The target is a MobA/MobL family protein from Paracoccaceae.

Target sequence: MRNPAESQDEYEDEEGRIWPVVKLTPYDRRRIELRDLEAKRDAIQAKGELTAEDQTRLAVLAPLIDKAQKRFDREGQRALDDVSRKRRAIDEYRAGEGREVYNAKRRGVRDQPNADLSELTPDQKKQRELDQNADRKWMKRCRADNWPEARIQAELVVRIRSREAKRAAQVQVDEAEAEMRANPLYGLFG

Starting minibinder sequence: MSEREEKRRREALQGAAFIAIQLFPVLEEARELLDASEGDPELREALSRLIAAINEFIALVEERRR

Predicted complex (target, then binder):
């Protein structure tokens, strides 16, 4: 039994160039499933005279085709909904400087600039390593799913930004709690 | 237009959208190659035409979604 991540991910052409093996996407899988059922229906309907058994088979196929059509339509609609969103995300990522400006506008919680890694505490260095390892594992999964590198890098930016925003919000909560506990009256009211 | 023809038209648009999604990484790679191919004007011209065609196609899909 082969590890899916190790097999079928790449092939080499006659000129030595390396190409990814294109795996079936959910869209492709649903299309094939629908088309196979439709072919069975069409083959039966192409007969000149239908037996009672043929009519029973058509009745069984009808709900299966309907279900397969709905699954395929969902994948198609997902693609339609995503086109503009993905164009915008990639354009923002490529514009580097626009990413910096966008982050500044969205900075509701002001972080200190991380200009010098030598100033990180041991806990901060450990968290940075954990984050880097998690990101590497996530990127490995994306590559196993045949995501192109450009897409992976764009989504990585979003992933990092979300994590940083969440932690900045938690720092604000922690600081507010620390101020409350440092209040000499804190224990008198609760 | 028959129900079958309407279904085919709808599915063609959905397929075009799926292709458009797959073309975003190709567009990024082509742009990077354009920046890296300053010494090969024939390649640069071909890449420019490719990039324009991809952008036009994506815009058409976005327009047809309405």
């Amino acid at each position: 039994m082969r590890n899916p991540a190790e097999s079928q991910d790449e092939y080499e052409d006659e000129e030595g160039r390396i190409w990814p093996v294109v795996k079936l996407t959910p869209y492709d899988r649903r299309r094939i499933e629908l088309r196979d059922l439709e072919a069975k229906r069409d083959a039966i309907q192409a007969k000149g005279e239908l037996t009672a058994e043929d009519q029973t088979r058509l009745a069984v196929l009808a709900p299966l085709i309907d279900k397969a059509q709905k699954r395929f339509d969902r994948e198609g609609q997902r693609a339609l909904d995503d086109v503009s969103r993905k164009r915008r995300a990639i354009d923002e990522y490529r514009a580097g400087e626009g990413r910096e400006v966008y982050n500044a506008k969205r900075r509701g919680v002001r972080d200190q600039p991380n200009a010098d890694l030598s100033e990180l505490t041991p806990d901060q260095k450990k968290q940075r390593e954990l984050d880097q390892n998690a990101d590497r594992k996530w990127m490995k999964r994306c590559r196993a799913d045949n995501w192109p590198e450009a897409r992976i890098q764009a989504e990585l930016v979003v992933r990092i930004r979300s994590r940083e925003a969440k932690r900045a919000a938690q720092v604000q909560v922690d600081e507010a709690e620390a101020e409350m506990r440092a209040n000499p009256l804190y224990g008198l009211f609760g | 237009m028959s129900e079958r023809e309407e279904k085919r038209r709808r599915e063609a648009l959905q397929g075009a959208a799926f292709i458009a999604i797959q073309l975003f990484p190709v567009l990024e790679e082509a742009r990077e190659l354009l920046d890296a191919s300053e010494g090969d004007p024939e390649l640069r011209e071909a890449l420019s035409r490719l990039i324009a065609a991809i952008n036009e196609f994506i815009a058409l899909v976005e327009e047809r979604r309405r």

Every structure and every change in binding described here comes from computation, not from measurement.

The first round makes the replacement p.Leu13Tyr in helix 1 of the binder. The starting design, which serves as the current lead, cannot be placed reliably on the target, so none of its residues has assignable contacts. The variant scores below it. With the larger, aromatic side chain, the placement remains uncertain.

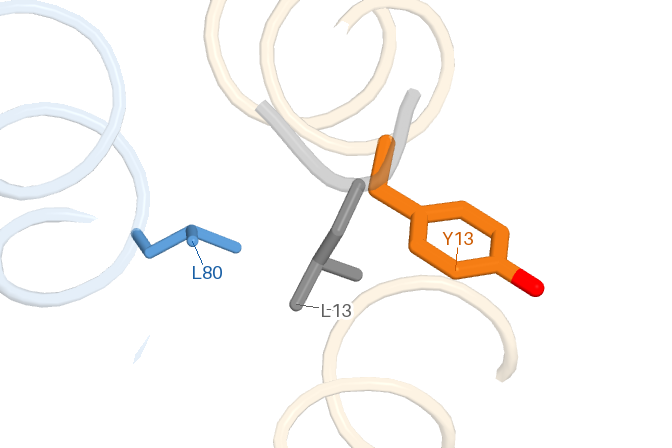
Binder replacement p.Leu13Tyr beside target Leu80, with the old side chain in gray, the new one in orange and the target in blue. Throughout, dashed lines are the polar contacts of just the one model drawn; only those that persist from model to model count as bonds in the text.

The second round pairs p.Arg10His with p.Glu11Trp, exchanging two charged side chains of helix 1 for rings. Computed binding goes down. No dependable pose emerges to show which replacement is responsible.

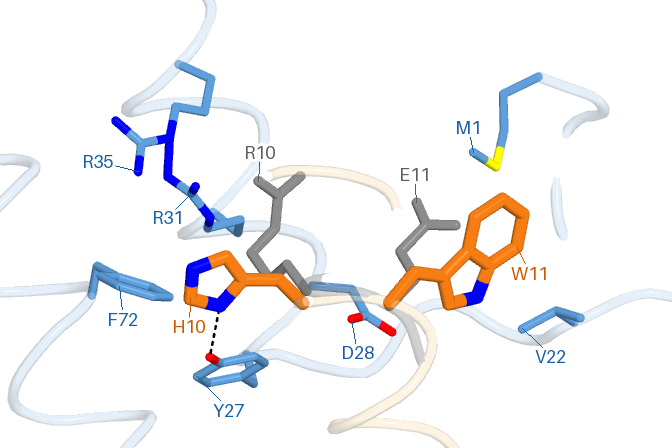
Replacements p.Arg10His and p.Glu11Trp near target Tyr27, Arg35 and Phe72, with the old binder laid onto the new pose.

In the third round, p.Glu11Ile and p.Glu62Thr remove a negative charge from each binder helix. The pair scores below the current lead. The acids may be useful, but without a settled pose this is conjecture.

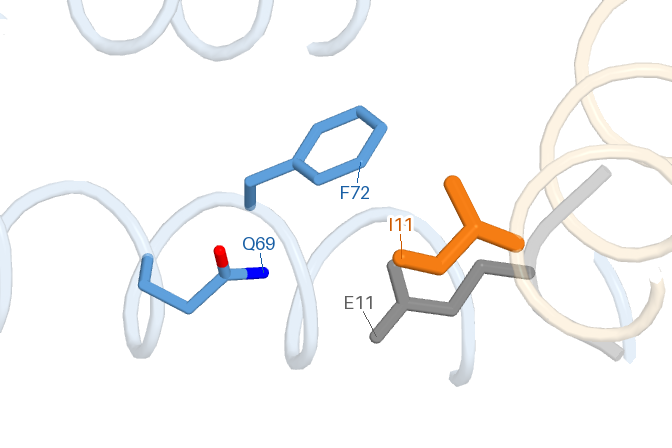
Replacement p.Glu11Ile near target Gln69 and Phe72, with the old binder superposed on the new pose.

Round four changes helix 1 with p.Phe18Asn and p.Arg31Met, trading a ring for a small amide and a positive charge for a flexible nonpolar chain. Computed binding falls. The complex is still poorly defined, and the two effects cannot be separated.

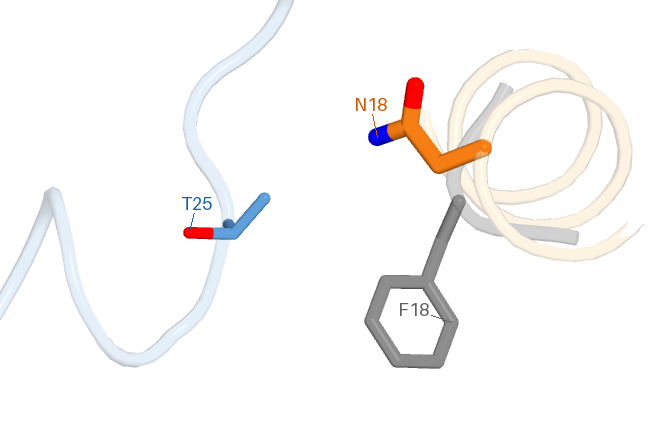
Replacement p.Phe18Asn near target Thr25, with the old binder laid onto the new pose.

Next, p.Ala17Met lengthens a very small side chain in helix 1. This design scores below the current lead. Position 17 may have little room, although there is no trustworthy pose to confirm it.

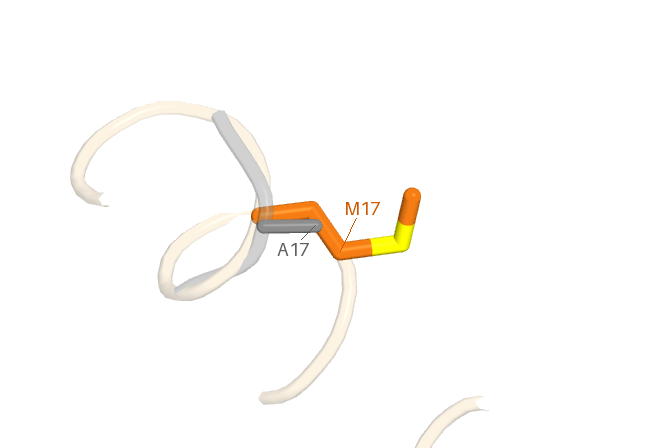
Replacement p.Ala17Met, with the old binder overlaid on the new pose and no target residue close enough to draw.

Round six places an acid at a hydrophobic position of helix 2 through p.Ile58Glu. Computed binding goes down, and the uncertain placement leaves the loss unexplained.

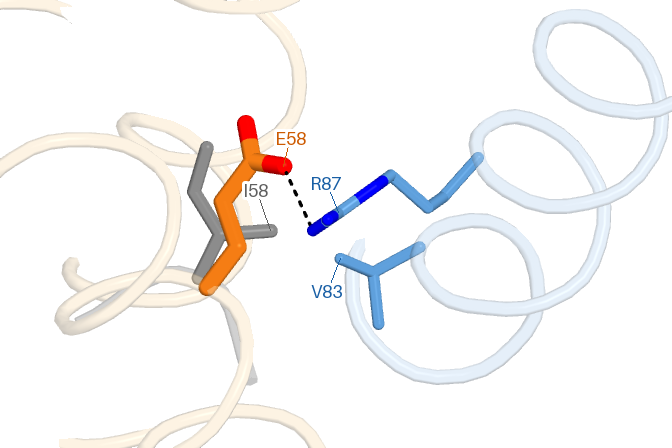
Replacement p.Ile58Glu with target Val83 and Arg87.

The seventh round combines p.Phe18Leu and p.Ile21Trp, moving aromatic bulk about one turn along helix 1. The result scores below the current lead. Rearranging these hydrophobic side chains yields no convincing docking position.

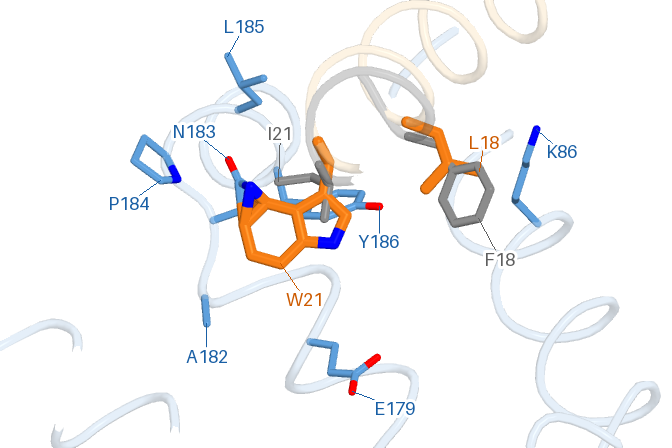
Replacements p.Phe18Leu and p.Ile21Trp near target Lys86, Leu185 and Tyr186, with the old binder laid onto the new pose.

Round eight tests p.Phe18Val alone, putting a short, branched side chain in place of the ring. The variant scores about level with the current lead and is not kept. It does adopt a defined pose, with Val18 resting against target Tyr27, which suggests that this contact does not require a large side chain.

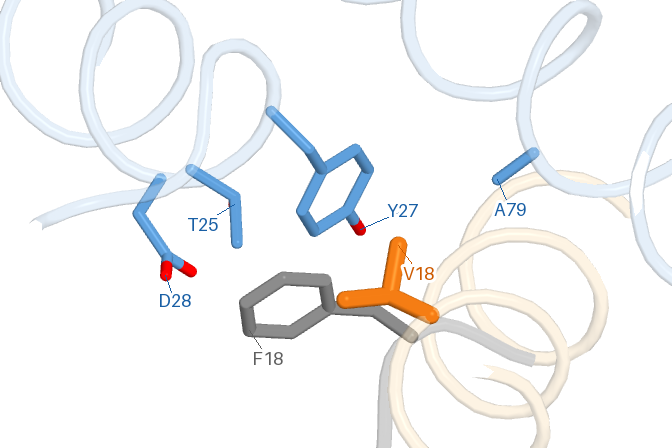
Replacement p.Phe18Val among target Thr25, Tyr27, Asp28 and Ala79.

In round nine, p.Lys7Glu reverses a charge near the start of helix 1. Computed binding drops. An electrostatic cause is plausible, but the variant has no reliable contacts to support one.

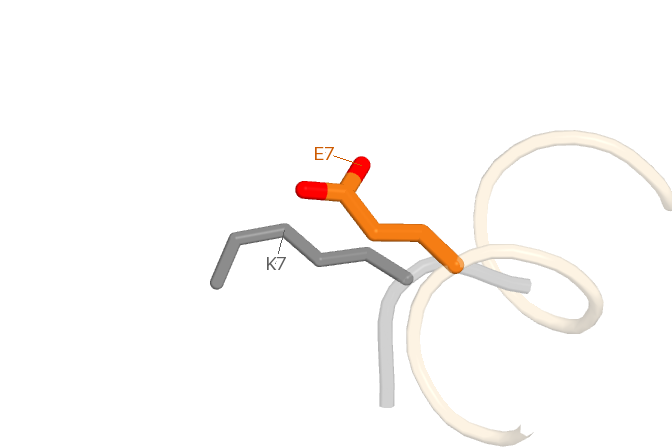
Replacement p.Lys7Glu, with the old binder overlaid on the new pose and no target residue within drawing range.

The tenth round brings p.Phe18Arg and p.Val26Leu to helix 1, adding a positive charge and slightly enlarging an aliphatic residue. Together they score below the current lead. The binder's position is too doubtful to reveal why.

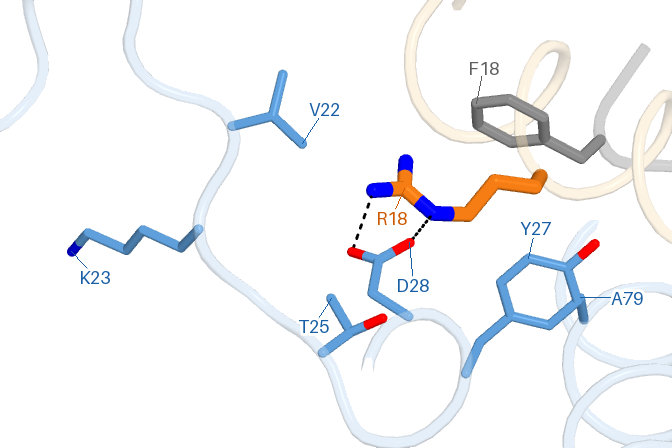
Replacement p.Phe18Arg with target Lys23, Thr25, Tyr27 and Asp28.

Round eleven substitutes small amides for an acid and an aromatic ring in helix 1, through p.Glu11Asn and p.Phe24Asn. Computed binding goes down. Lost hydrophobic surface could contribute, though the pose is again unresolved.

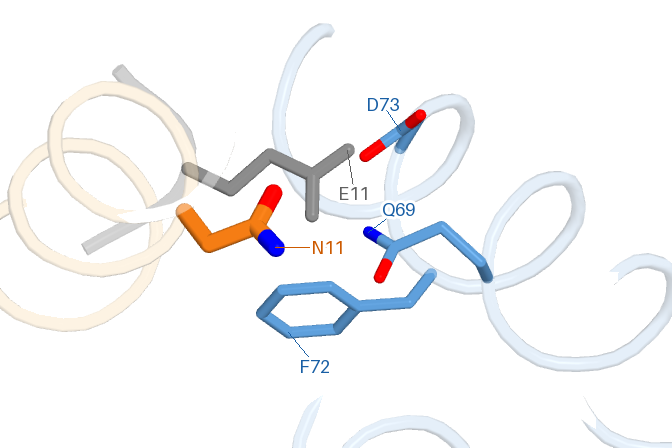
Replacement p.Glu11Asn near target Gln69, Phe72 and Asp73, with the old binder superposed on the new pose.

In round twelve, p.Lys7Tyr and p.Ala17Phe add two aromatic rings to helix 1. The variant scores below the current lead, still the starting design. It finds no clear pose, but the outcome fits the earlier suggestion that position 17 tolerates bulk poorly.

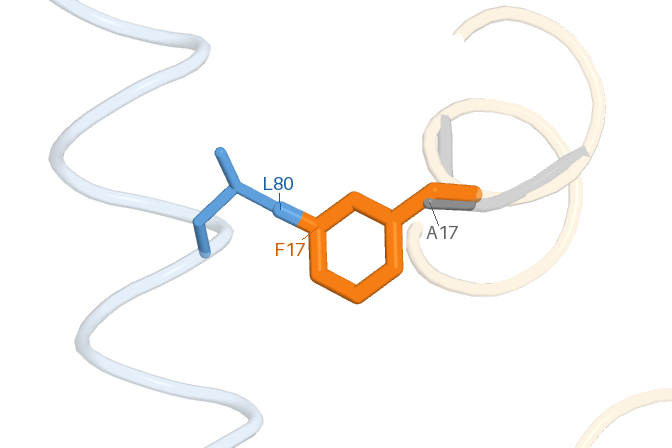
Replacement p.Ala17Phe near target Leu80, with the old binder laid onto the new pose.

Round thirteen makes p.Gln14Phe, exchanging a polar residue of helix 1, with no assignable partners, for an aromatic one. Computed binding goes up, and the variant becomes the current lead. The binder now has a defined pose in which Phe14 lies against target Phe72, Asp73, Gly76 and Leu80. Because glycine lacks a side chain, Gly76 probably leaves a hollow in the target helix, where the ring can bury itself between hydrophobic neighbours.

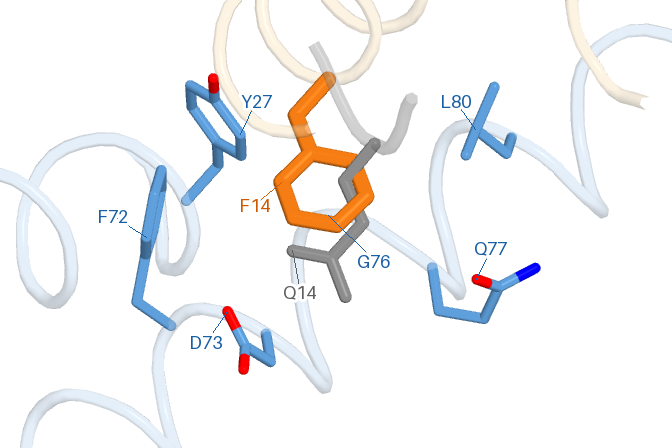
Replacement p.Gln14Phe among target Tyr27, Phe72, Asp73, Gly76 and Leu80.

On this background, round fourteen introduces p.Phe18His and p.Ile21Asn. In the current lead, Phe18 touches target Tyr27, while Ile21 sits against target Asp82 and Val83. The pair scores above that design, and both replacements are carried forward. His18 keeps the Tyr27 contact and adds a hydrogen bond to target Asp28. Asn21 stays against Asp82 and hydrogen-bonds to the target backbone at Ala79 and Val83. In helix 2, binder Arg65 gains a hydrogen bond to the backbone of target Leu80. This partly polar surface seems to reward side chains that both fit and form hydrogen bonds, although neither replacement can be credited alone.

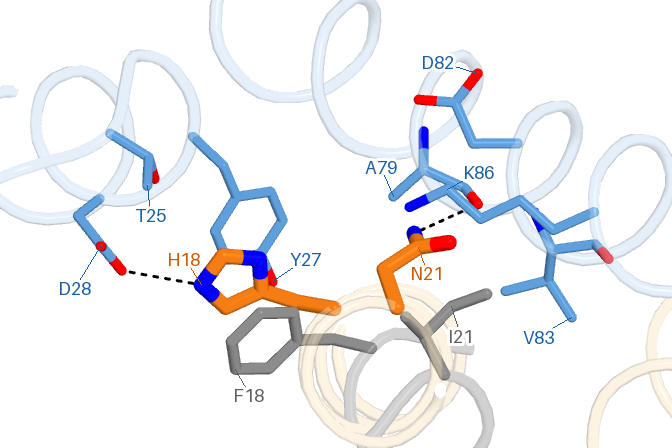
Replacements p.Phe18His and p.Ile21Asn with target Tyr27, Asp28, Ala79, Asp82 and Val83.

Round fifteen combines p.Arg31Met in helix 1 with p.Asn55Asp in helix 2. Binder Arg31 lies close to the similarly charged target Arg94, and Asn55 has no consistent target partner. Computed binding rises, making this the current lead. The pose shifts: Met31 packs against target Tyr93 and Arg94, Asp55 forms a salt bridge with Arg94, and the backbone of binder Phe14 gains a hydrogen bond to target Tyr27. The likely explanation is that repulsion around Arg94 gives way to attraction. The same p.Arg31Met belonged to a losing pair in round four, so its value may depend on its partner or on an already anchored binder.

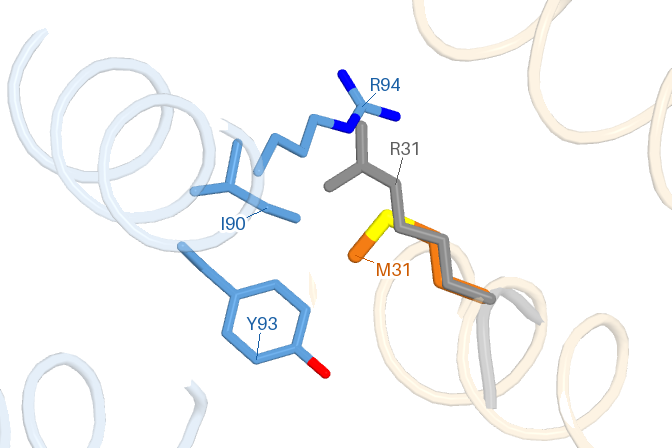
Replacement p.Arg31Met near target Ile90, Tyr93 and Arg94, with the old binder laid onto the new pose.

In round sixteen, the replacements are p.Leu27Phe in helix 1 and p.Ile58Asp in helix 2. Leu27 contacts target Ile90, and Ile58 lies along target Arg87. Computed binding is essentially unchanged, so the current lead stays. In a shifted pose, Phe27 still meets Ile90, while Asp58 keeps the Arg87 contact and adds a salt bridge to it, as does binder Asp55. Other links form, including a hydrogen bond from binder Asn21 to target Lys86, but binder Asn21 and Phe24 both lose contacts with target Val83. Gains and losses apparently cancel, so extra salt bridges need not mean a better design.

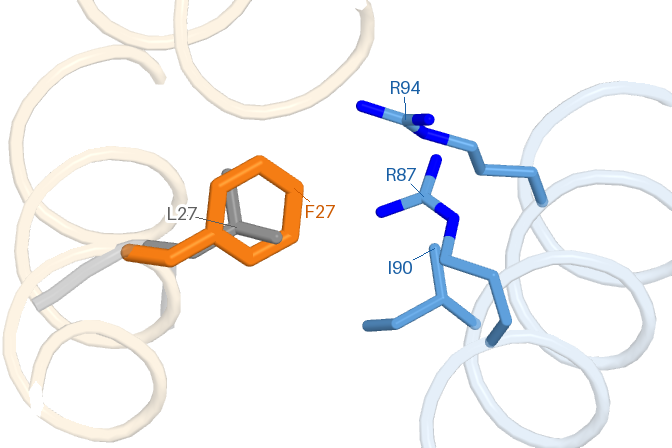
Replacement p.Leu27Phe near target Arg87, Ile90 and Arg94, with the old binder superposed on the new pose.

Round seventeen joins p.Ala17Trp to the reversion p.Asp55Asn. Ala17 sits against target Ala79 and Leu80, and Asp55 supplies the salt bridge to target Arg94. The variant scores far below the current lead. It no longer has a reliable pose, plausibly because tryptophan cannot fit where a methyl group did. That reading agrees with the methionine and phenylalanine variants at position 17, but removing the charge at position 55 may also contribute.

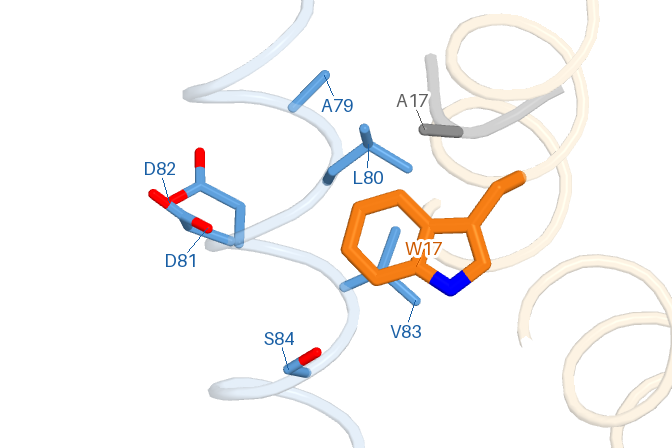
Replacement p.Ala17Trp beside target Ala79 through Ser84, with the variant laid onto the earlier design's pose.

Round eighteen couples p.Arg10Lys with the reversion p.Phe14Gln. Arg10 forms a salt bridge with target Asp73, while Phe14 contacts target Tyr27, Phe72, Asp73, Gly76 and Leu80. Computed binding goes down sharply. The binder shifts, Lys10 only grazes target Gln77, and Gln14 retains just the Gly76 and Leu80 contacts. Binder Lys7 is no longer near the like charge of target Arg35, but any relief is evidently insufficient. Given round thirteen, losing the ring is probably a major cause, although the broken salt bridge may share responsibility.

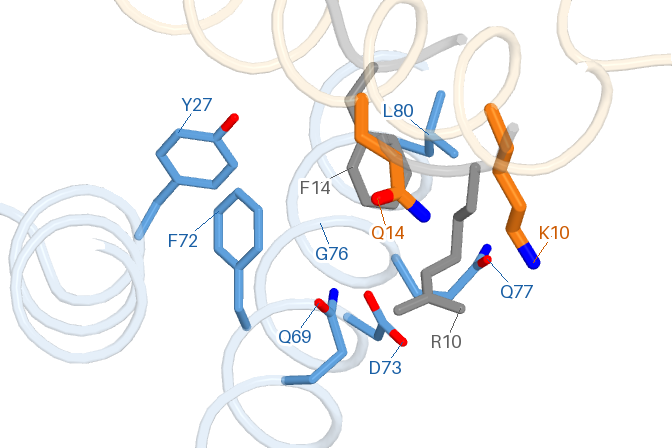
Replacements p.Arg10Lys and p.Phe14Gln with target Tyr27, Phe72, Asp73, Gly76, Gln77 and Leu80.

The best design overall is the one from round fifteen, carrying p.Gln14Phe, p.Phe18His, p.Ile21Asn, p.Arg31Met and p.Asn55Asp. It scores far above the starting design, and its interface is predicted with confidence.

Final binder sequence: MSEREEKRRREALFGAAHIANQLFPVLEEAMELLDASEGDPELREALSRLIAAIDEFIALVEERRR

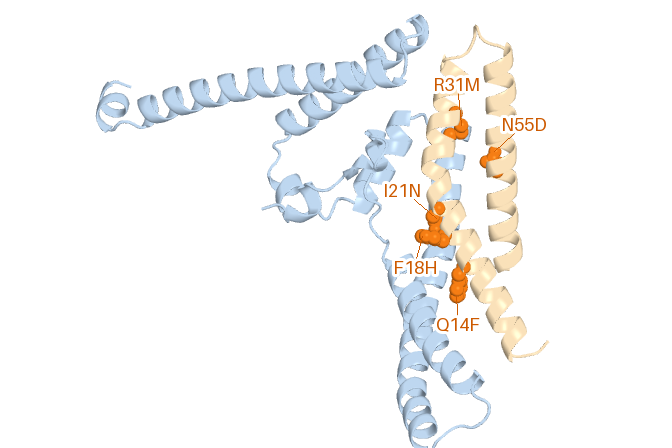
The whole final complex, with the target in pale blue, the binder in pale orange and the side chains that differ from the start as orange spheres.

Against this target, the predictions favor an aromatic anchor at binder position 14, lying over target Gly76 between Phe72 and Leu80. Phenylalanine here is the only replacement shown to help by itself. Further along helix 1, they favor a small residue at position 17, facing target Ala79 and Leu80, followed by hydrogen-bonding side chains: histidine at 18 for target Asp28 and asparagine at 21 for the target backbone. Around target Arg94, the preferred combination is a neutral, nonpolar residue at 31 with an acid at 55.

Unchanged residues complete the modelled interface, though their individual roles are less well tested. Binder Leu13 covers target Leu80, Phe24 and Leu27 meet target Ile90, and Ile58 lies against target Arg87. Salt bridges link binder Lys7, Arg10, Glu11, Glu62 and Arg65 to target Glu38, Asp73, Arg35, Arg87 and Asp81, respectively. The predictions argue for preserving these hydrophobic contacts and charge pairs, and for avoiding glutamine at 14, bulk at 17 and a positive charge beside target Arg94.